Client: The target is an H(+)-transporting two-sector ATPase, with this sequence: MLSPHVLGEDHYNTARGVQKVLQNYKNLQDIIAILGMDELSEDDKLTVARARKIQRFLSQPFHVAEVFTGALGKYVELKESISSFQGVLDGKYDDLPEQSFYMVGGIEEVISKAEKIAKDSAA

The starting design is a 68-residue minibinder: PSPKEREVENLYNEVMSLIPEIKDKEIASMWGAYTFIVIQVYKLTGIPDIFIEKLERIRENVREAILQ

Backbone model:
């Protein structure tokens, strides 16, 4: 179904989606600071959760540099990073704790951390 | 400068050195998208404006490379 011509538009659509969710989060921050998360609609809570996951995912600047430098030799790292952002926007990772996204090198590490957190909490 | 400011400066210098090597339009497109995302996140984290300006300059140079 998808053609090579669509792939470039997917990248820009993902970037615009991230911009939108972060802008919505910024607009909600005053409400959260005064009234707390519980006063938000469910859609707004999802927006906040997804925005915070994106922020945590980029918490490691050296990983950001490695993604950039890898792009010239390895298309895969850029494609996987952009795909991971789209997955967050689509709700694919809504069940994963925010903490799983902090100081990680990629989405597979997020998933591994989420499983470890779940096991530690169940114990 | 703080450790975080040094890391951003190193990123900027490394990325700027690689821009002339971009030959694939799809790779350049992904660079632009990824850089834009990083800028959006860093605007919310309180990084000084001078580093935001450096990241935006990277994005503009990648966009120009695509247009050439």
């Amino acid at each position: 179904m998808l053609s090579p011509h669509v792939l470039g538009e997917d990248h820009y659509n993902t970037a615009r989606g991230v911009q939108k969710v972060l802008q919505n989060y910024k607009n909600l921050q005053d409400i959260i600071a005064i009234l707390g998360m519980d006063e938000l609609s469910e859609d707004d809570k999802l927006t906040v959760a997804r925005a915070r996951k994106i922020q945590r995912f980029l918490s490691q600047p050296f990983h950001v540099a490695e993604v950039f430098t890898g792009a010239l030799g390895k298309y895969v790292e850029l494609k996987e990073s952009i795909s991971s952002f789209q997955g967050v926007l689509d709700g694919k990772y809504d069940d994963l704790p925010e903490q799983s996204f902090y100081m990680v090198g990629g989405i597979e590490e997020v998933i591994s951390k989420a499983e470890k957190i779940a096991k530690d909490s169940a114990a | 400068p703080s450790p975080k400011e040094r890391e951003v400066e190193n990123l900027y210098n490394e990325v700027m050195s690689l821009i002339p090597e971009i030959k694939d339009k799809e790779i350049a497109s992904m660079w632009g998208a990824y850089t834009f995302i990083v800028i959006q996140v860093y605007k919310l984290t309180g990084i000084p404006d001078i580093f935001i300006e450096k990241l935006e300059r990277i994005r503009e140079n990648v966009r120009e490379a695509i247009l050439q």

What site does it cover?

Consultant: A largely helical surface. Binder helix 2 lays M30, W31, Y34, I37 and V41 along a hydrophobic patch that includes target V18, L58, Y75, L78, I82 and F85, while helix 1 meets target P61, F62, A65 and F68. All structures and outcomes here are computer predictions rather than measurements, with binding judged by how a model scores the interface.

Client: What does A33→N/L44→W in helix 2 do?

Consultant: It is about level by the score, so the starting design remains the parent sequence. N33 rests against target H11, as alanine does. W44 keeps the leucine's contacts with target L22 and K26 and adds Y25, Q29 and Q55. However, the binder shifts and loses packing on target F62, V64 and F68, which may offset the additions.

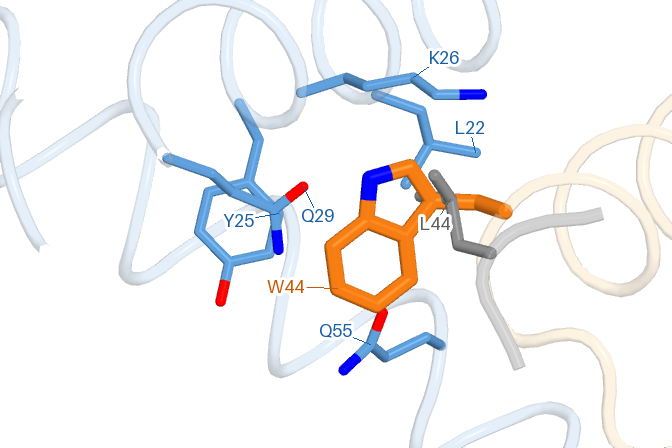
Binder L44→W beside target L22, Y25, K26, Q29 and Q55, with the old side chain gray, the new one orange and target residues blue. Dashes in these pictures mark polar contacts in a single prediction; a bond that most other predictions lack is treated as absent in the text.

Client: And F36→I/L44→V?

Consultant: The score shows little difference, and neither edit is kept. In the parent sequence, F36 lies against target A15 and Q19, and L44 against target L22 and K26. The variant's placement is too uncertain to say what the smaller side chains touch.

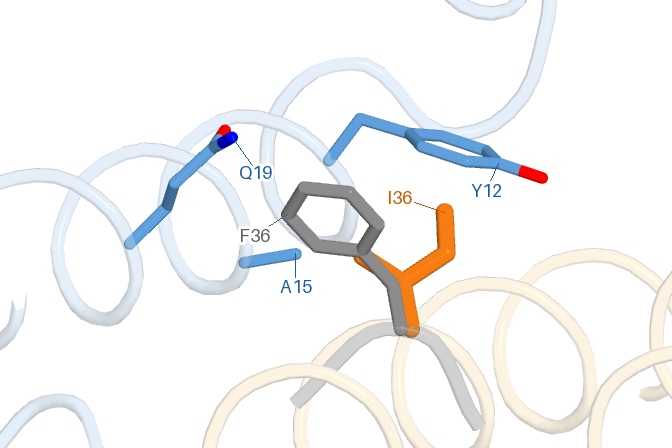
Binder F36→I with target Y12, A15 and Q19.

Client: What about G32→D, also in helix 2?

Consultant: That is a predicted gain, and D32 joins the parent sequence. Glycine has no stable contact, and aspartate only grazes target L2, so contacts explain little. Replacing flexible glycine may steady the helix.

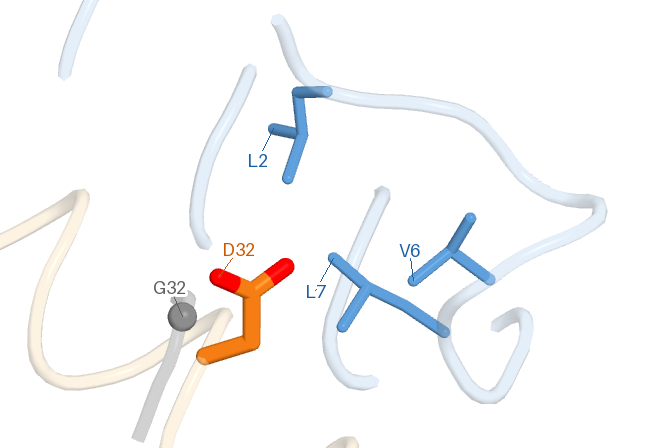
Binder G32→D near target L2, V6 and L7.

Client: How does L44→N fare?

Consultant: It is predicted to be neutral, so leucine stays. Asparagine gives up packing on target L22, Y25 and K26 for a backbone-mediated hydrogen bond with target Q55, apparently an even trade.

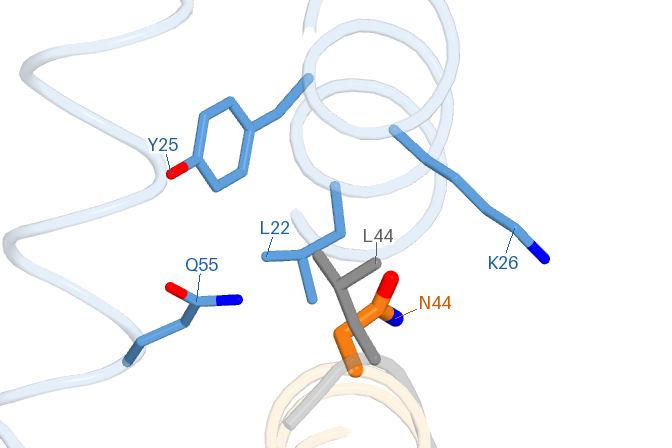
Binder L44→N among target L22, Y25, K26 and Q55.

Client: What about editing helices 1 and 2 together, with L11→N/L44→V?

Consultant: This variant is superior by the score, and both edits carry forward. N11 keeps the contact with target A65, while V44 holds target L22 and Y25 but releases K26. Elsewhere, binder D32 meets target Y12, binder T45 hydrogen-bonds to target Q55, and binder Y34 leaves target F68. Helix 2 may seat better, but neither edit can take the credit alone.

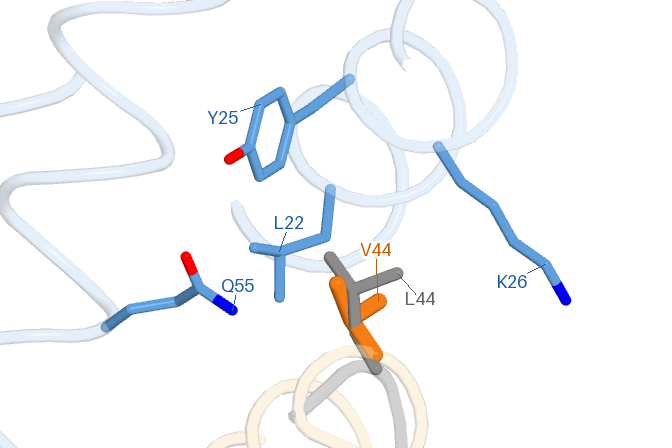
Binder L44→V with target L22, Y25, K26 and Q55.

Client: What happens with D32→F?

Consultant: A large predicted loss, so D32 stays. Aspartate packs against target Y12 and hydrogen-bonds to it, whereas phenylalanine finds no lasting partner. Binder S29 and A33 also lose target Y12, and binder Q40 loses target Q19. A small hydrogen-bond acceptor seems to position this stretch in a way that a bulky ring cannot.

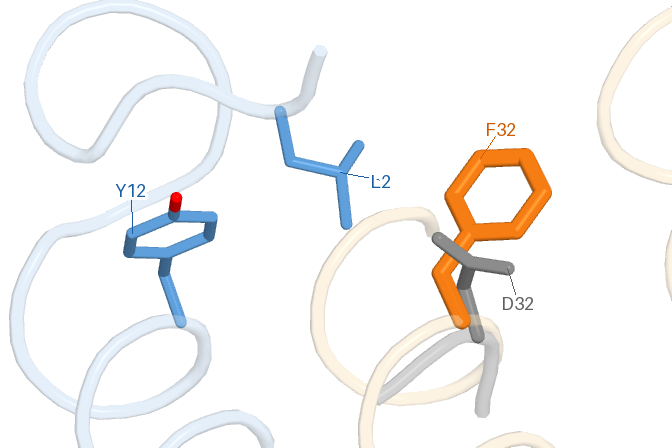
Binder D32→F near target L2 and Y12.

Client: And P48→F, in helix 3?

Consultant: It is far inferior by the score and is dropped. Proline just brushes target F62. Phenylalanine settles against target P61, but binder V8 loses target F62 and binder S29 loses target Y12. Proline often suits the start of a helix, so its value may lie in shaping the binder.

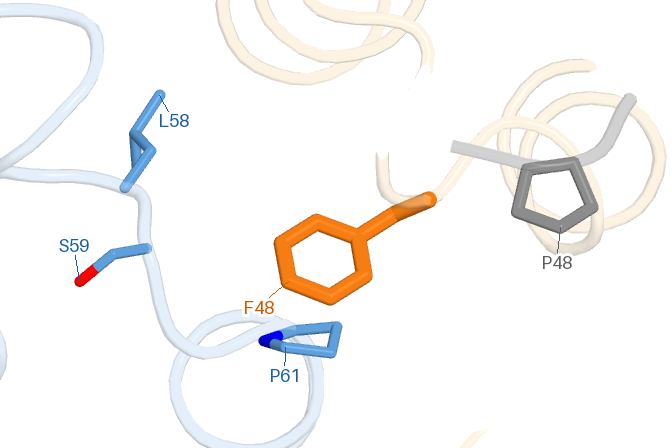
Binder P48→F near target L58, S59 and P61, with the old binder overlaid on the new pose.

Client: What does A33→G do?

Consultant: It is expected to hurt, so alanine remains. Alanine sits against target H11 and Y12, while glycine only skims H11 and A15. Removing the methyl group probably costs both packing and helix stability.

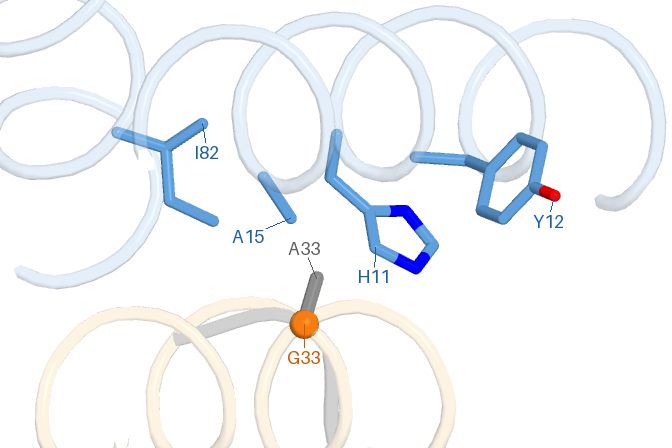
Binder A33→G with target H11, Y12, A15 and I82.

Client: How does F36→I do on its own?

Consultant: It is inferior by the score, and F36 is retained. The ring spans target L2, A15 and Q19, whereas isoleucine reaches Y12 and A15. The shorter, branched side chain may cover this helix face less well. The earlier neutral result involves a second edit and a different parent sequence, either of which could mask the cost.

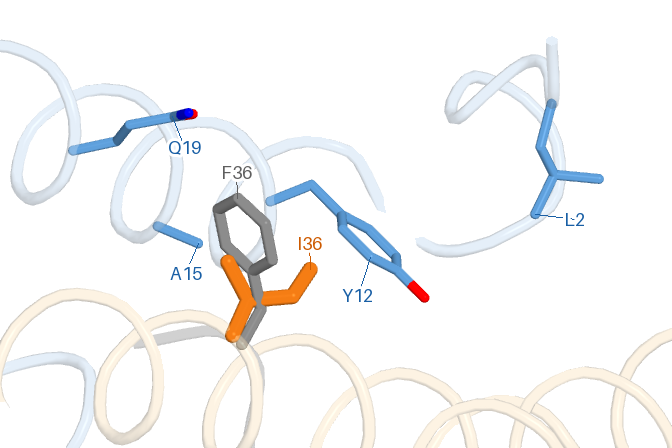
Binder F36→I beside target L2, Y12, A15 and Q19.

Client: What about I47→K, in the loop between helices 2 and 3?

Consultant: A large predicted gain, and K47 enters the parent sequence. Isoleucine leans on target P61, while lysine has no consistent target contact. The binder shifts: its V8 and N11 leave target F62 and A65, its E26 hydrogen-bonds to target H11, and its Y34 to target E66. The benefit looks indirect. Exchanging a hydrophobic contact for a side chain that prefers water may free the binder to adopt a better pose.

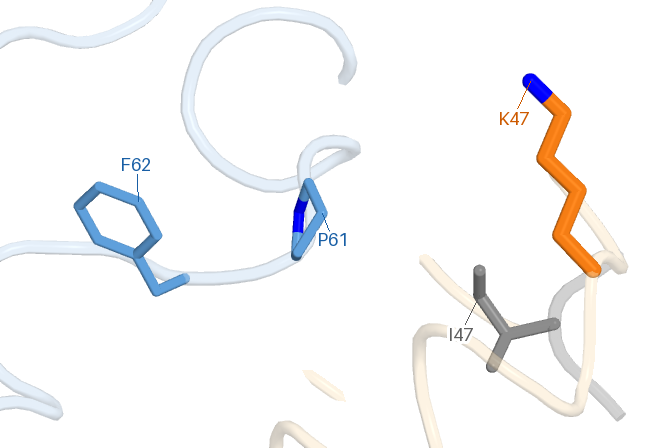
Binder I47→K near target P61 and F62.

Client: And the reversal N11→L?

Consultant: The score is essentially unchanged, so N11 stays. Neither side chain engages the target in this pose, and an added contact between binder E26 and target Y75 brings no evident benefit.

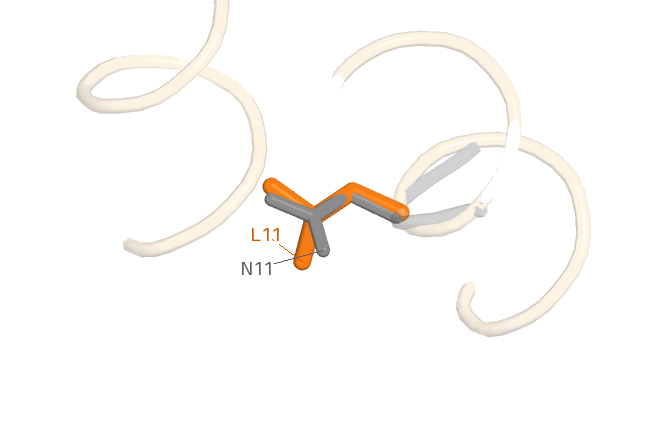
Binder N11→L, with no target residue close enough to draw.

Client: What comes of E26→M/R57→A, in helices 2 and 3?

Consultant: The pair is expected to hurt badly and is discarded. M26 lies against target Y75, giving up the glutamate's hydrogen bond to target H11. A57 loses the arginine's packing on target F62 and E66. The pose shifts, bringing helix 1 back into contact, while binder Y34 and T45 lose their hydrogen bonds to target E66 and Q55. The loss cannot be assigned to either edit alone.

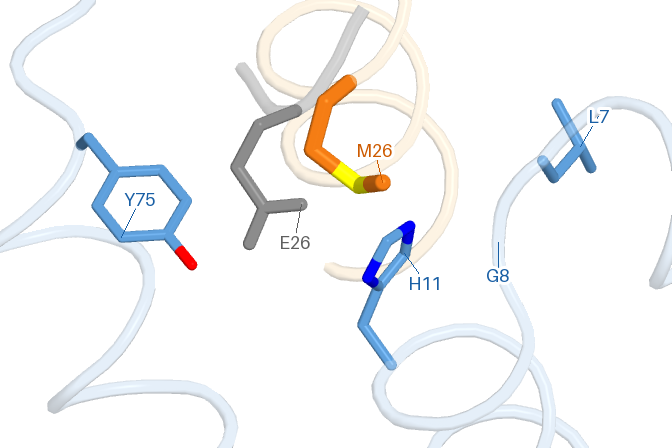
Binder E26→M with target L7, G8, H11 and Y75.

Client: What about S2→G, near the binder's N terminus?

Consultant: It roughly ties with the parent sequence by the score and is not adopted. Neither residue has a regular target partner, and a new contact between binder D32 and target M1 seems to matter little.

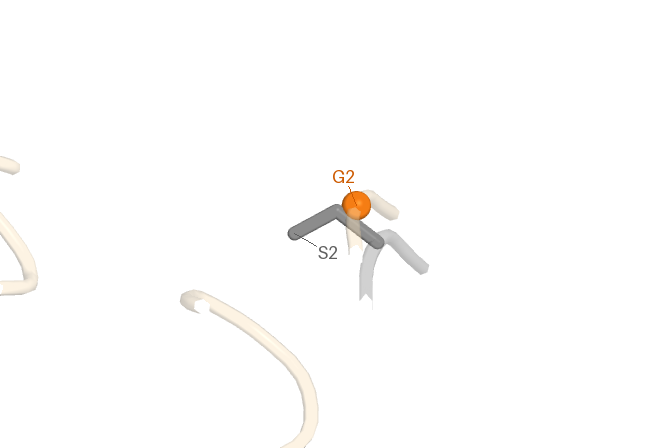
Binder S2→G, with no target residue within drawing range.

Client: How does S29→Q in helix 2 fare?

Consultant: It is markedly inferior by the score, so serine stays. Serine hydrogen-bonds to target H11. The longer glutamine instead bonds to the backbone of target G8 and touches Y12. The binder moves, and its Y34 and T45 lose their hydrogen bonds, suggesting that a short polar side chain fits the spacing here.

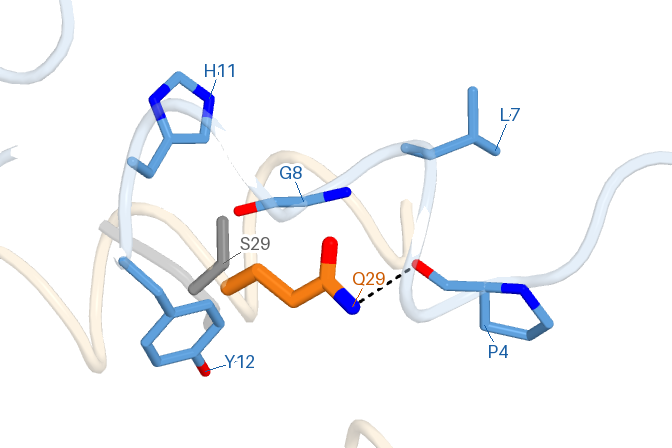
Binder S29→Q near target G8, H11 and Y12.

Client: And R57→K?

Consultant: No real change is predicted, and R57 remains. Lysine lacks the arginine's contacts with target F62 and E66, so those appear dispensable. That casts suspicion on E26→M in the earlier pair, but does not settle it, because lysine keeps a positive charge that alanine lacks.

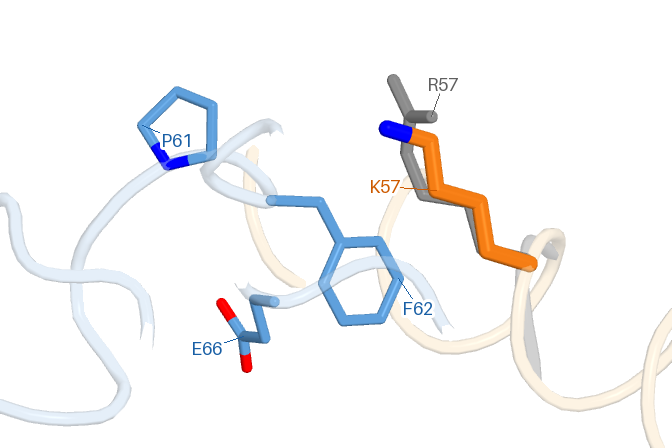
Binder R57→K with target P61, F62 and E66.

Client: What does Q40→E in helix 2 do?

Consultant: It comes out about even by the score, leaving Q40 in place. The two side chains have similar shapes and both rest against target Q19, so the added charge seems unimportant.

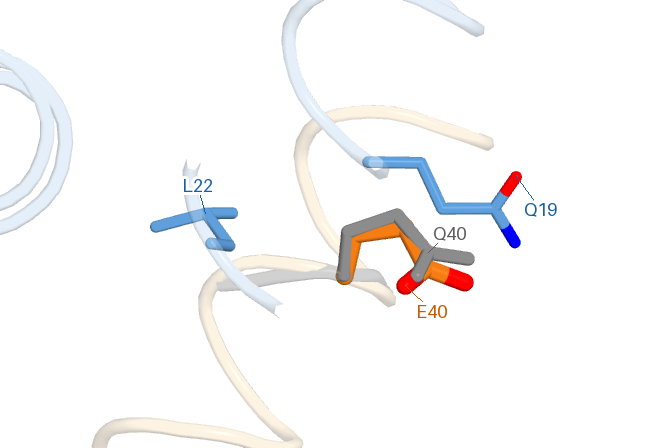
Binder Q40→E beside target Q19 and L22.

Client: What about I37→F, a turn earlier?

Consultant: That brings a steep predicted loss, and I37 is kept. Isoleucine fits against target A15, V18 and F85. Phenylalanine touches these plus T14 and I82, yet binder E26 and Y34 lose their hydrogen bonds to target H11 and E66. The ring probably overfills the pocket and disturbs the contacts around it.

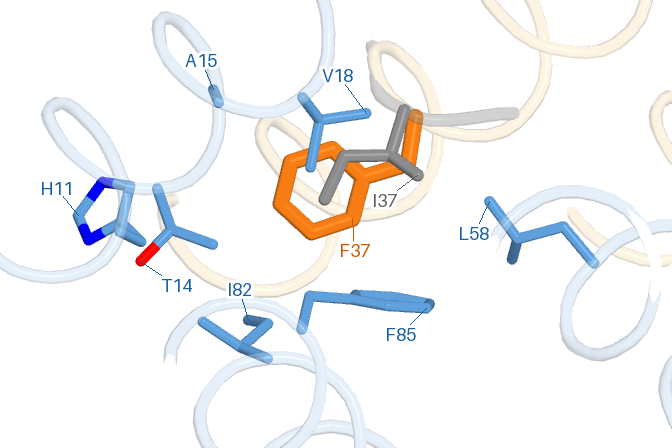
Binder I37→F among target T14, A15, V18, I82 and F85.

Client: And T45→R, at the end of helix 2?

Consultant: It is expected to hurt greatly, so threonine stays. Threonine hydrogen-bonds to target Q55. Arginine lies along target Q55 and S59 and bonds to the backbone of L58 and S59. The binder shifts, helix 1 returns to the target, and binder E26, S29 and Y34 lose hydrogen bonds. The new local bonds apparently cannot repay those losses.

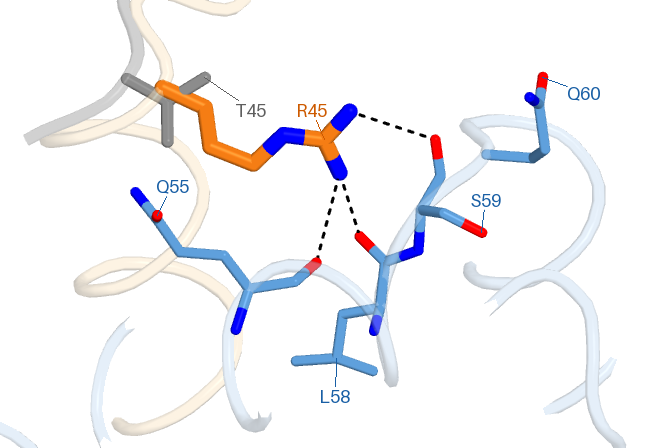
Binder T45→R with target Q55, L58, S59 and Q60.

Client: Which design is best overall?

Consultant: The one carrying L11→N/G32→D/L44→V/I47→K. It is far superior to the start by the score, and its interface is confidently predicted: PSPKEREVENNYNEVMSLIPEIKDKEIASMWDAYTFIVIQVYKVTGKPDIFIEKLERIRENVREAILQ

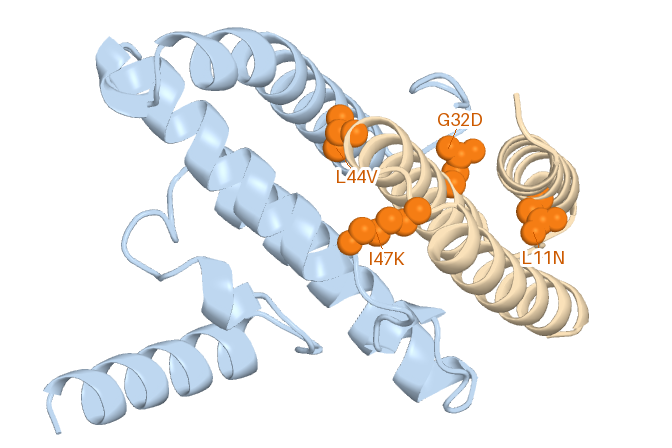
The final complex, with the target pale blue, the binder pale orange and side chains that differ from the start as orange spheres.

Client: So what does this target want from a binder?

Consultant: The predictions favor a helix with a closely fitted hydrophobic face. Binder M30, W31 and Y34 gather around target L78, a medium-sized I37 fits against target A15, V18 and F85, and V41 meets target L58. Alongside, they favor an aromatic ring at binder position 36 and alanine over glycine at 33.

Polar side chains appear to fix the pose. Binder E26 and S29 hydrogen-bond to target H11, binder Y34 to target H63 and E66, and binder T45 to target Q55. From helix 3, K54 forms a salt bridge with target E66, and binder N61 bonds to that residue's backbone, though no variant tests either. Aspartate at binder position 32, lysine at 47 and proline at 48 are also favored, perhaps indirectly, while positions 2, 11, 40, 44 and 57 tolerate some change.

The predictions argue against phenylalanine at binder positions 32, 37 and 48, and against long side chains in place of S29 or T45. Extra local contact is expected to hurt when it comes at the expense of the hydrogen bonds along helix 2.